The target is a lasso peptide biosynthesis B2 protein from Sphingomonadales. Its site combines a largely hydrophobic helical surface with neighboring strands and a polar loop, and the binder is a nanobody.

Target sequence: MLARPFNVIRKLLGGARWAFEATIMLAAARFLIKFVPFRYWRKWLGDVAESSGPFHQNEKLDPDRARFVGIWVRRAAGKVPFDAVCLPQAMAGRWMLKRRGLAGRITIGARANDDDRNALFHAWLMHGDQCLTGQHERDTYKAFVRSEPQS

Starting nanobody: EVQLVESGGGLVQAGDSLRLSCTASGRTDDIFATAWFRQAPGKEREFVSVILWISGHADYADSVRGRFSISADSAKNTVYLQMNSLKPEDTAVYYCAVYTGFRFDGGRLRPTANHWGQGTQVTVSS

Here is the predicted structure of the unmutated complex.
């Protein structure tokens, strides 16, 4: 009797720890975006992490653990009392992956928005070929093509 | 604050090429992205192209995709718009704008276009 309820309780407590971590990371990301000038955190957007040799040397692919990170970030984002949309989710997920030694890359896409004649930006988090956050809108955005410097 | 100077506009023939420049000065280290917009007489302003400073990644409106190319030279704080195979429909005043802030709107990340240039005229004759 006790073993079955105890195993359920242990799974619930494990989920609570993941939810707490994701909530803290989302809050930290939201704080940086809202209150810290972009110049101080710009390097944490995808391309810096992708091109950083030391981080890539120690980061592993583990699709199951990475998917779990994505699940908990998205769940927490739906419950926090602040806007935790594409960029905070990608940043929070990237930090959770890094804490576990797992590879992660934030990708930013853009498209024209005819409604207000402006650019719309979207961010998503990749783990290898797997999209962890932001996949819902990814297909409506084109990933930026790297431009060649001109002389 | 950020100041923008566009240059490179002019009168050209259909099929010609033209290169616009947008040079930023002042507080340029907070620029997230630079975009080009255009406004033809009697029409609303429309998006042309955008480039992210942090990565050099770019995107284009469908009407110019494959003909226009955007690039950045961070050493000169300058963004270029190379316009090839110009058409009379491309006739407009071209504006550059920079994005230095972020706003969440309808669940989307929207950098705020905070600073605009004065515009440069491009006229394409048939």
């Amino acid at each position: 009797m006790l073993a079955r309820p105890f195993n359920v309780i242990r799974k619930l407590l494990g989920g609570a720890r993941w939810a707490f971590e994701a909530t803290i990371m989302l809050a930290a990301a939201r704080f940086l975006i809202k209150f810290v000038p972009f110049r101080y955190w710009r390097k944490w957007l995808g391309d810096v992490a992708e091109s950083s040799g030391p981080f890539h040397q120690n980061e592993k692919l583990d699709p199951d653990r990475a998917r779990f990170v994505g699940i908990w970030v998205r769940r927490a984002a739906g419950k926090v009392p602040f806007d935790a949309v594409c960029l905070p989710q990608a940043m929070a997920g990237r930090w959770m992956l890094k804490r576990r030694g797992l590879a992660g890359r934030i990708t930013i896409g853009a498209r024209a928005n005819d409604d207000d004649r402006n650019a719309l930006f979207h961010a998503w988090l990749m783990h290898g070929d797997q999209c962890l956050t932001g996949q819902h809108e990814r297909d409506t955005y084109k990933a930026f093509v790297r431009s060649e410097p001109q002389s | 604050e950020v100041q923008l100077v566009e240059s490179g506009g002019g009168l050209v023939q259909a099929g010609d090429s033209l290169r616009l420049s947008c040079t930023a000065s002042g507080r340029t280290d907070d620029i997230f992205a630079t975009a080009w917009f255009r406004q033809a007489p009697g029409k609303e302003r429309e998006f042309v192209s955008v480039i992210l400073w942090i990565s050099g990644h770019a995107d284009y409106a469908d009407s110019v995709r494959g003909r226009f190319s955007i690039s950045a030279d961070s050493a000169k704080n300058t963004v270029y718009l190379q316009m090839n195979s110009l058409k009379p429909e491309d006739t407009a005043v071209y504006y550059c704008a920079v994005y230095t802030g972020f706003r969440f709107d309808g669940g989307r990340l929207r950098p705020t276009a905070n600073h605009w240039g004065q515009g440069t005229q491009v006229t394409v004759s048939s």

All structures and binding outcomes here are computed, and none comes from an experiment. Residues are numbered sequentially along each chain, without an antibody numbering scheme. Each step modifies the baseline, the best design so far.

## Step 1: CDR2 and CDR3

I54G and H57Y replace CDR2 residues resting on target F38 and F144, respectively. In CDR3, G107E replaces a glycine grazing target V85, and P111F a proline against target F121. Predicted affinity decreases, and no reliable pose emerges. Lost packing or added bulk could be responsible.

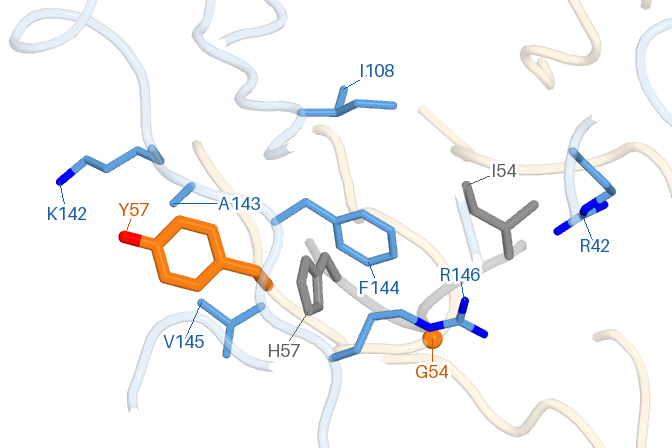
H57Y and I54G are shown near target R42, I108 and F144, with old side chains gray, new ones orange and target residues blue. These views use one predicted model apiece and draw its polar contacts as dashes; a bond that most other predictions lack is treated as absent in the text.

## Step 2: All three loops

R27Q, A58R, Y99H and F102L are combined. R27 lies against target R39, A58 brushes target F144, Y99 hydrogen-bonds to target N118, and F102 meets target F38 and W41. The result is a decrease in predicted affinity. L102 keeps both aromatic partners, but the pose shifts, H99 lacks the hydrogen bond, and binder D30 loses its salt bridge to target R39. These polar losses may contribute.

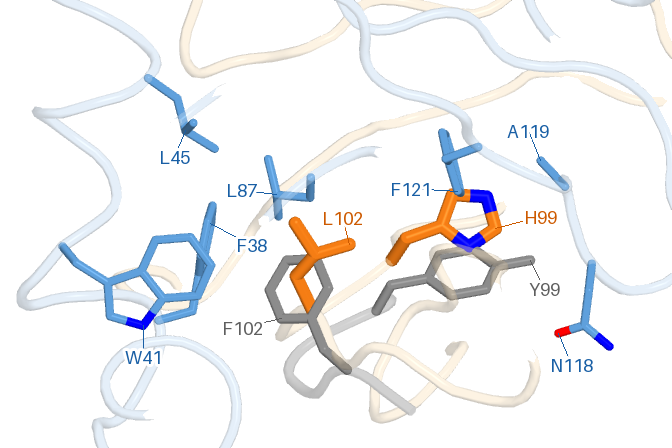
F102L and Y99H appear with target F38, W41, N118 and F121.

## Step 3: Positions 31 and 52

I31L alters a residue just reaching target F38, while L52Q replaces a leucine on target I108 and F121. Predicted affinity decreases sharply, with no dependable pose. A polar amide probably suits this hydrophobic patch poorly, although L52Q is not tested alone.

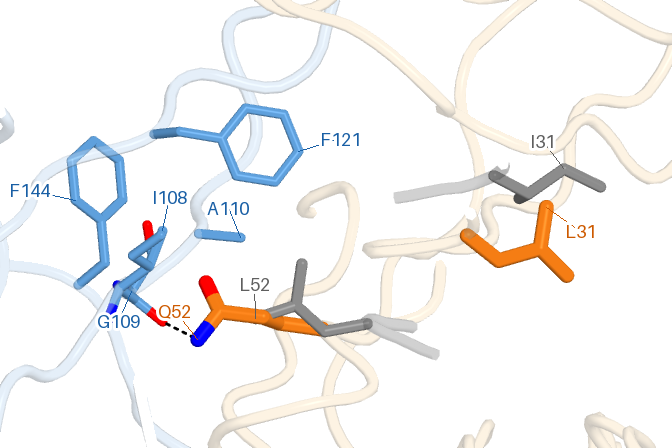
L52Q and I31L are drawn with target I108, A110 and F121.

## Step 4: Rings and charges

D29E and S55I change residues touching target R39 and, faintly, R146. F102Y adds a hydroxyl beside target F38 and W41, and R110Y replaces an arginine that pairs with target D116 and leans on L120. Predicted affinity decreases. The complex is too uncertain to show why, though burying a hydroxyl can be costly.

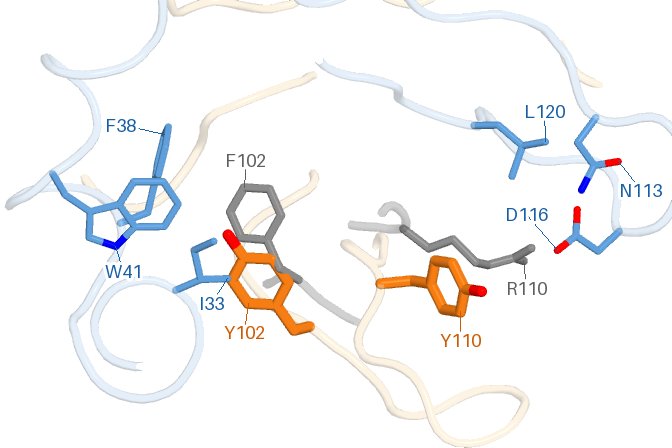
F102Y and R110Y are overlaid on the earlier pose beside target F38, W41, D116 and L120.

## Step 5: Along the strands

F32V shrinks a residue on target F38 and F121, and D59W enlarges one skimming target A110, R111 and A112. R108K and R110Y replace arginines on target L120, the latter also paired with target D116. Predicted affinity increases, and all four substitutions enter the baseline.

W59 now lies against target K142 and F144. The other three keep their packing partners, although the salt bridge disappears. The broad indole plausibly supplies surface that aspartate could not, but its share of the gain is unknown.

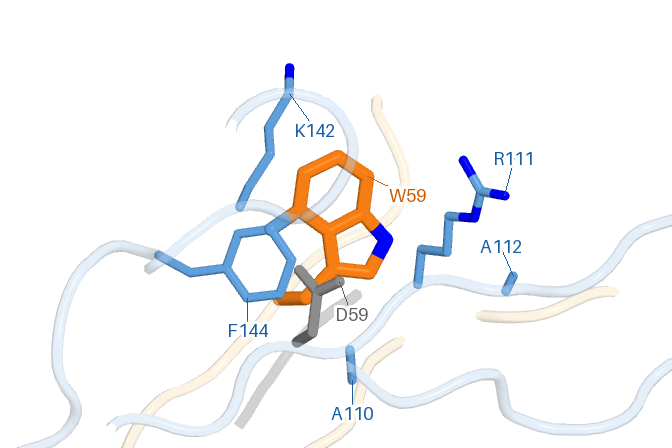
D59W is shown among target A110, R111, A112, K142 and F144.

## Step 6: Positions 29 and 102

D29E lengthens a residue contacting target R39 and R42, and F102A removes a ring nestled among target F38, W41, L87 and F121. A large decrease in predicted affinity follows, and the nanobody cannot be placed reliably. Alanine probably leaves this hydrophobic cluster unfilled, though D29E, also present in step 4, may contribute.

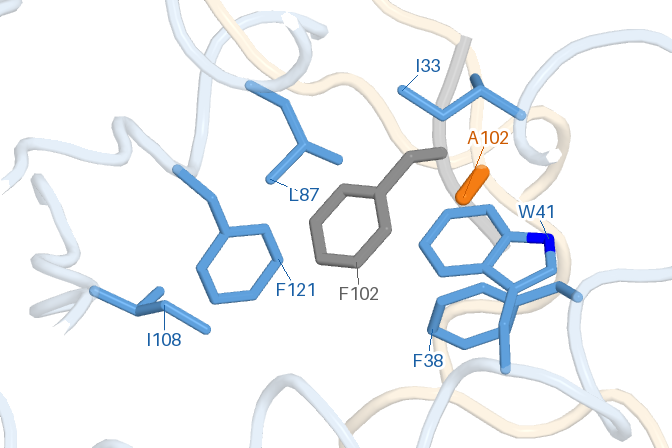
F102A appears with target F38, W41, L87 and F121.

## Step 7: Positions 57 and 111

H57S replaces a histidine now against target R146, and P111L a proline on target N118 and F121. The pair increases predicted affinity and is carried forward.

In a shifted pose, S57 hydrogen-bonds to the backbone of target I108. L111 touches target A119 and F121 and forms a backbone-to-backbone hydrogen bond with A119. Unlike proline, leucine has a backbone NH, which may help it pair with the strand. Phenylalanine offered that too in step 1, so size or the accompanying substitutions presumably matter.

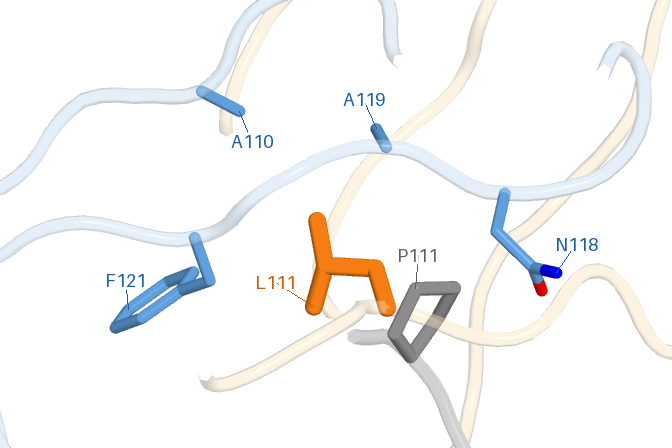
P111L is drawn beside target N118, A119 and F121.

## Step 8: Charges in CDR2

L52R replaces a leucine spanning target I108, G109, A110 and F121, while W59D replaces a tryptophan now on target R111 and A112. Predicted affinity decreases steeply, leaving no credible pose. Burying a charge and removing the indole are both plausible costs.

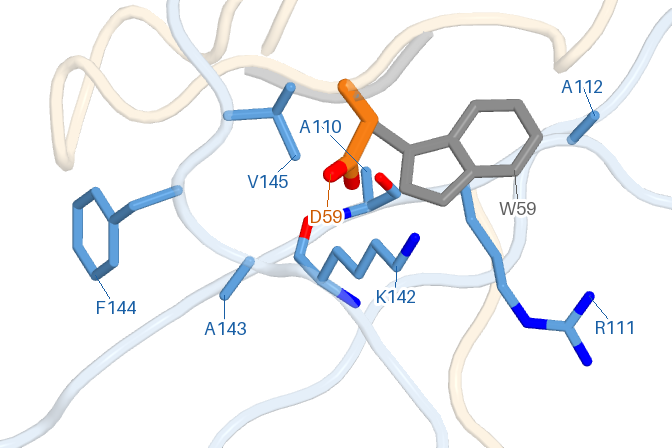
W59D is overlaid on the earlier pose near target R111, A112 and F144.

## Step 9: CDR1 and CDR3

R27S and D29G shorten residues on target R39, with D29 also bonding through its backbone to target R42. F104L replaces a ring among target R30, I33, D83, V85 and P88, and G107S a glycine grazing target D83 and V85. Predicted affinity decreases greatly. S27 makes no lasting contact, G29 loses the hydrogen bond, and L104 no longer reaches target D83, suggesting that several losses add up.

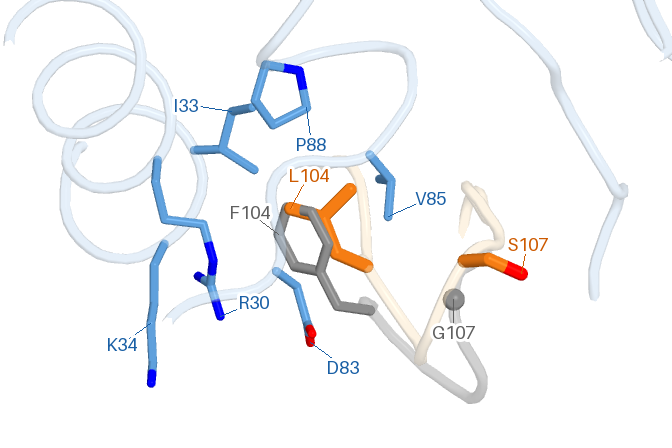
F104L and G107S appear with target R30, I33, D83, V85 and P88.

## Step 10: Positions 27 and 113

R27P removes a positive charge beside target R39, and A113V enlarges a residue in light contact with target R117 and N118. An increase in predicted affinity brings both into the baseline.

P27 has no persistent target contact, while the backbone of V113 hydrogen-bonds to target N118. This bond and reduced charge repulsion may both help. Removing R27 was not enough, however, in the combinations of steps 2 and 9.

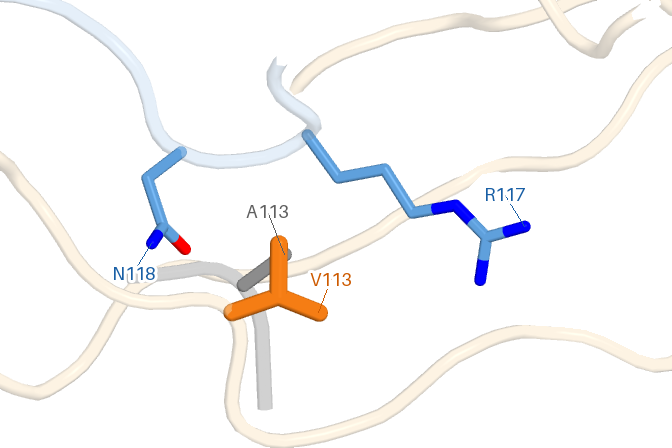
A113V is shown beside target R117 and N118.

## Step 11: Positions 50 and 108

V50D replaces a valine on target A110, and K108L a lysine on target L120. Together they decrease predicted affinity. L108 keeps its partner, but D50 makes only glancing contact, and binder L52, W59 and L111 each lose some packing. A carboxylate beside a nonpolar alanine may unsettle this region.

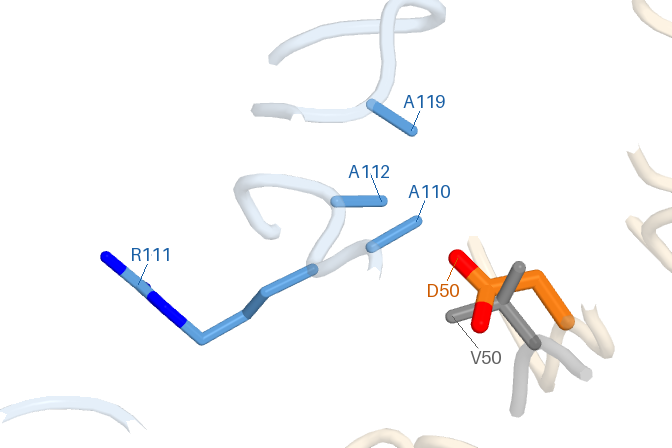
V50D is drawn with target A110, R111, A112 and A119.

## Step 12: Polar side chains

V32T and L52Q alter residues covering target F38 and the patch around I108. W59N replaces the ring on target R111, A112 and F144, and Y110N the ring on target N118 and L120. Predicted affinity decreases markedly, and no trustworthy pose is found. Losing so much nonpolar surface is the likely cause.

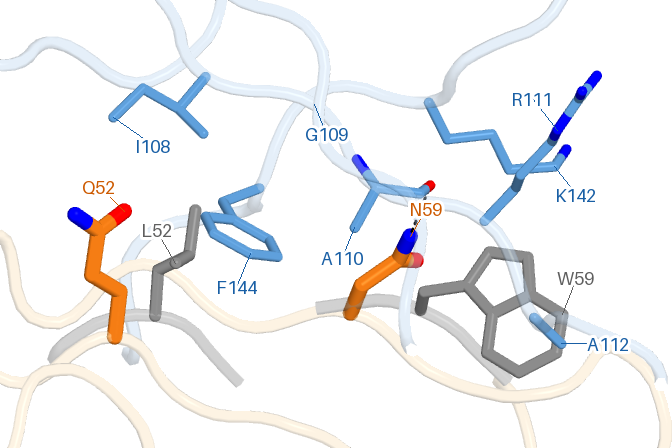
W59N and L52Q appear with target I108, R111, A112 and F144.

## Step 13: Larger side chains

I31F, S55Y, S57M and L109F all add bulk. I31 brushes target F38, S55 rests on target I108, S57 now only grazes it, and L109 contacts target C86, L87 and F121. Predicted affinity decreases.

Y55 hydrogen-bonds to the backbone of target R42, M57 settles around target F144, and F109 adds target H122. Yet the pose shifts, and binder L52 leaves target I108, G109 and A110. The new contacts apparently do not repay that displacement.

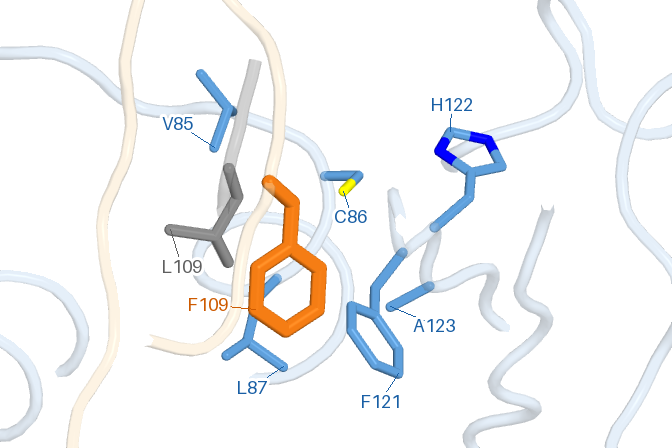
L109F is shown among target C86, L87, F121 and H122.

## Step 14: CDR3 aromatics

F102L replaces the ring among target I33, F38, W41, L87 and F121, and Y110H the ring on target N118 and L120. The decrease in predicted affinity is large. L102 retains only target F38 and W41, H110 has no stable partner, and the shifted pose loses hydrogen bonds from binder D29 and D30. The smaller side chains probably cannot span the same surfaces.

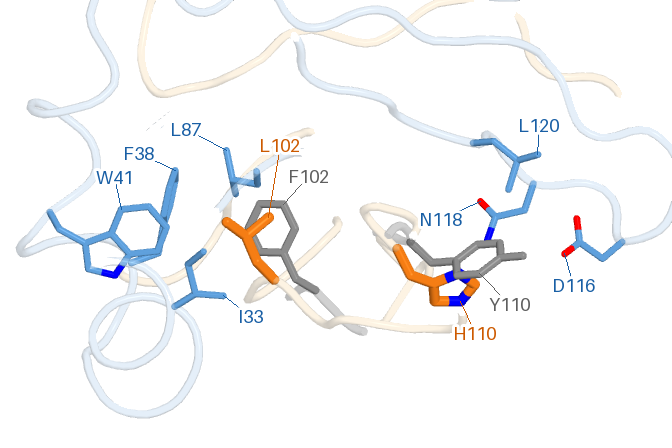
F102L and Y110H are drawn with target F38, W41, L87, N118 and L120.

## Step 15: Hydroxyl groups

L52S replaces the leucine over target I108 to A110 and F121, while F104Y extends the ring among target R30, I33, D83, V85 and P88. Predicted affinity decreases strongly, and the pose is unresolved. Serine may leave a gap, or tyrosine may crowd its neighbors.

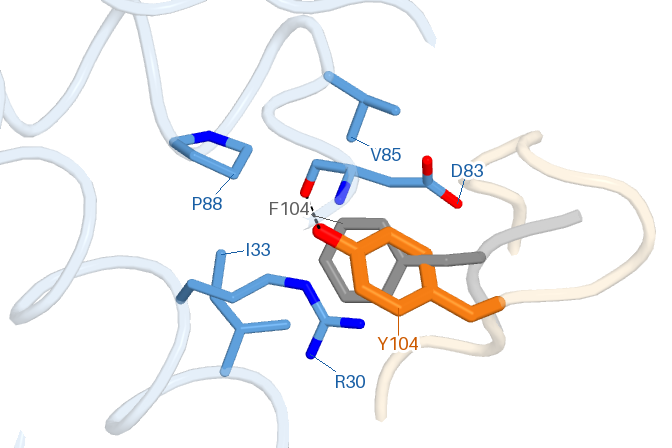
F104Y appears among target R30, I33, D83, V85 and P88.

## Step 16: Positions 110 and 111

Y110A trims the residue on target N118 and L120, and L111V shortens the one on target A119 and F121. Predicted affinity decreases substantially. The nanobody shifts, its A110 scarcely reaches target L120, and V111 loses both packing and the backbone bond to target A119. The larger side chains may hold CDR3 in register with the strand.

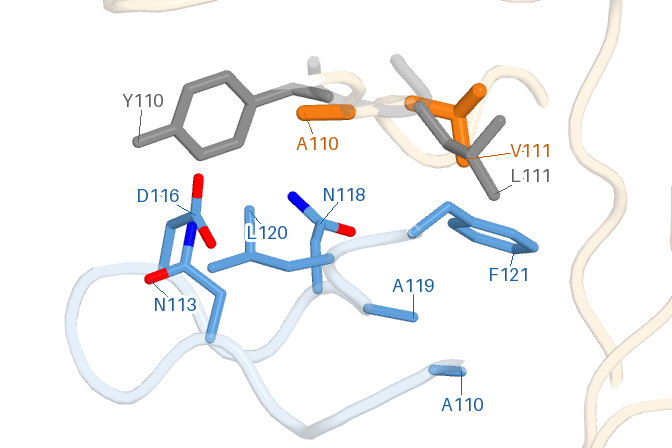
L111V and Y110A are shown with target N118, A119, L120 and F121.

## What the target wants

The best design is the baseline from step 10, whose predicted affinity is far above that of the start and whose interface is confidently modelled. It carries R27P, F32V, H57S, D59W, R108K, R110Y, P111L and A113V.

Final nanobody: EVQLVESGGGLVQAGDSLRLSCTASGPTDDIVATAWFRQAPGKEREFVSVILWISGSAWYADSVRGRFSISADSAKNTVYLQMNSLKPEDTAVYYCAVYTGFRFDGGKLYLTVNHWGQGTQVTVSS

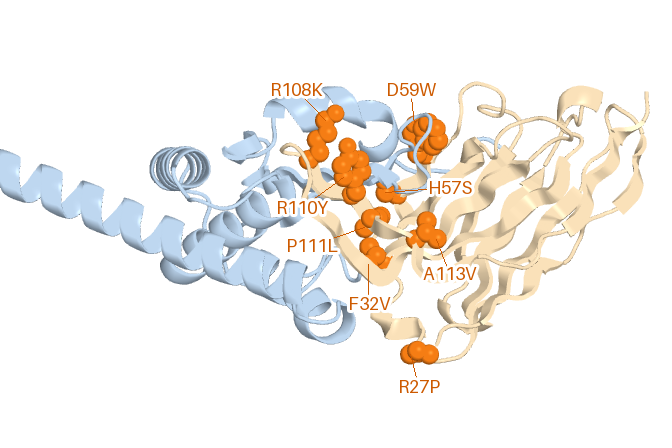
The final complex shows the target in pale blue and the binder in pale orange, with side chains changed from the start as orange spheres.

The predictions favor a fitted hydrophobic surface supported by backbone hydrogen bonds, although grouped substitutions leave each position's role an inference. Against the helical surface, they favor phenylalanine at binder positions 102 and 104. Over the strands, they favor nonpolar V50 and L52 and a broad aromatic at 59. Binder L109 and L111 pair with the backbones of target F121 and A119, while Y110 covers target N118 and L120. Near target R39, the preferred arrangement keeps binder D29 and D30 and leaves position 27 uncharged.

The predictions disfavor combinations that put polar or charged residues at binder positions 50 and 52, shrink the rings at 59, 102, 104 or 110, or add bulk that moves L52 off its strand.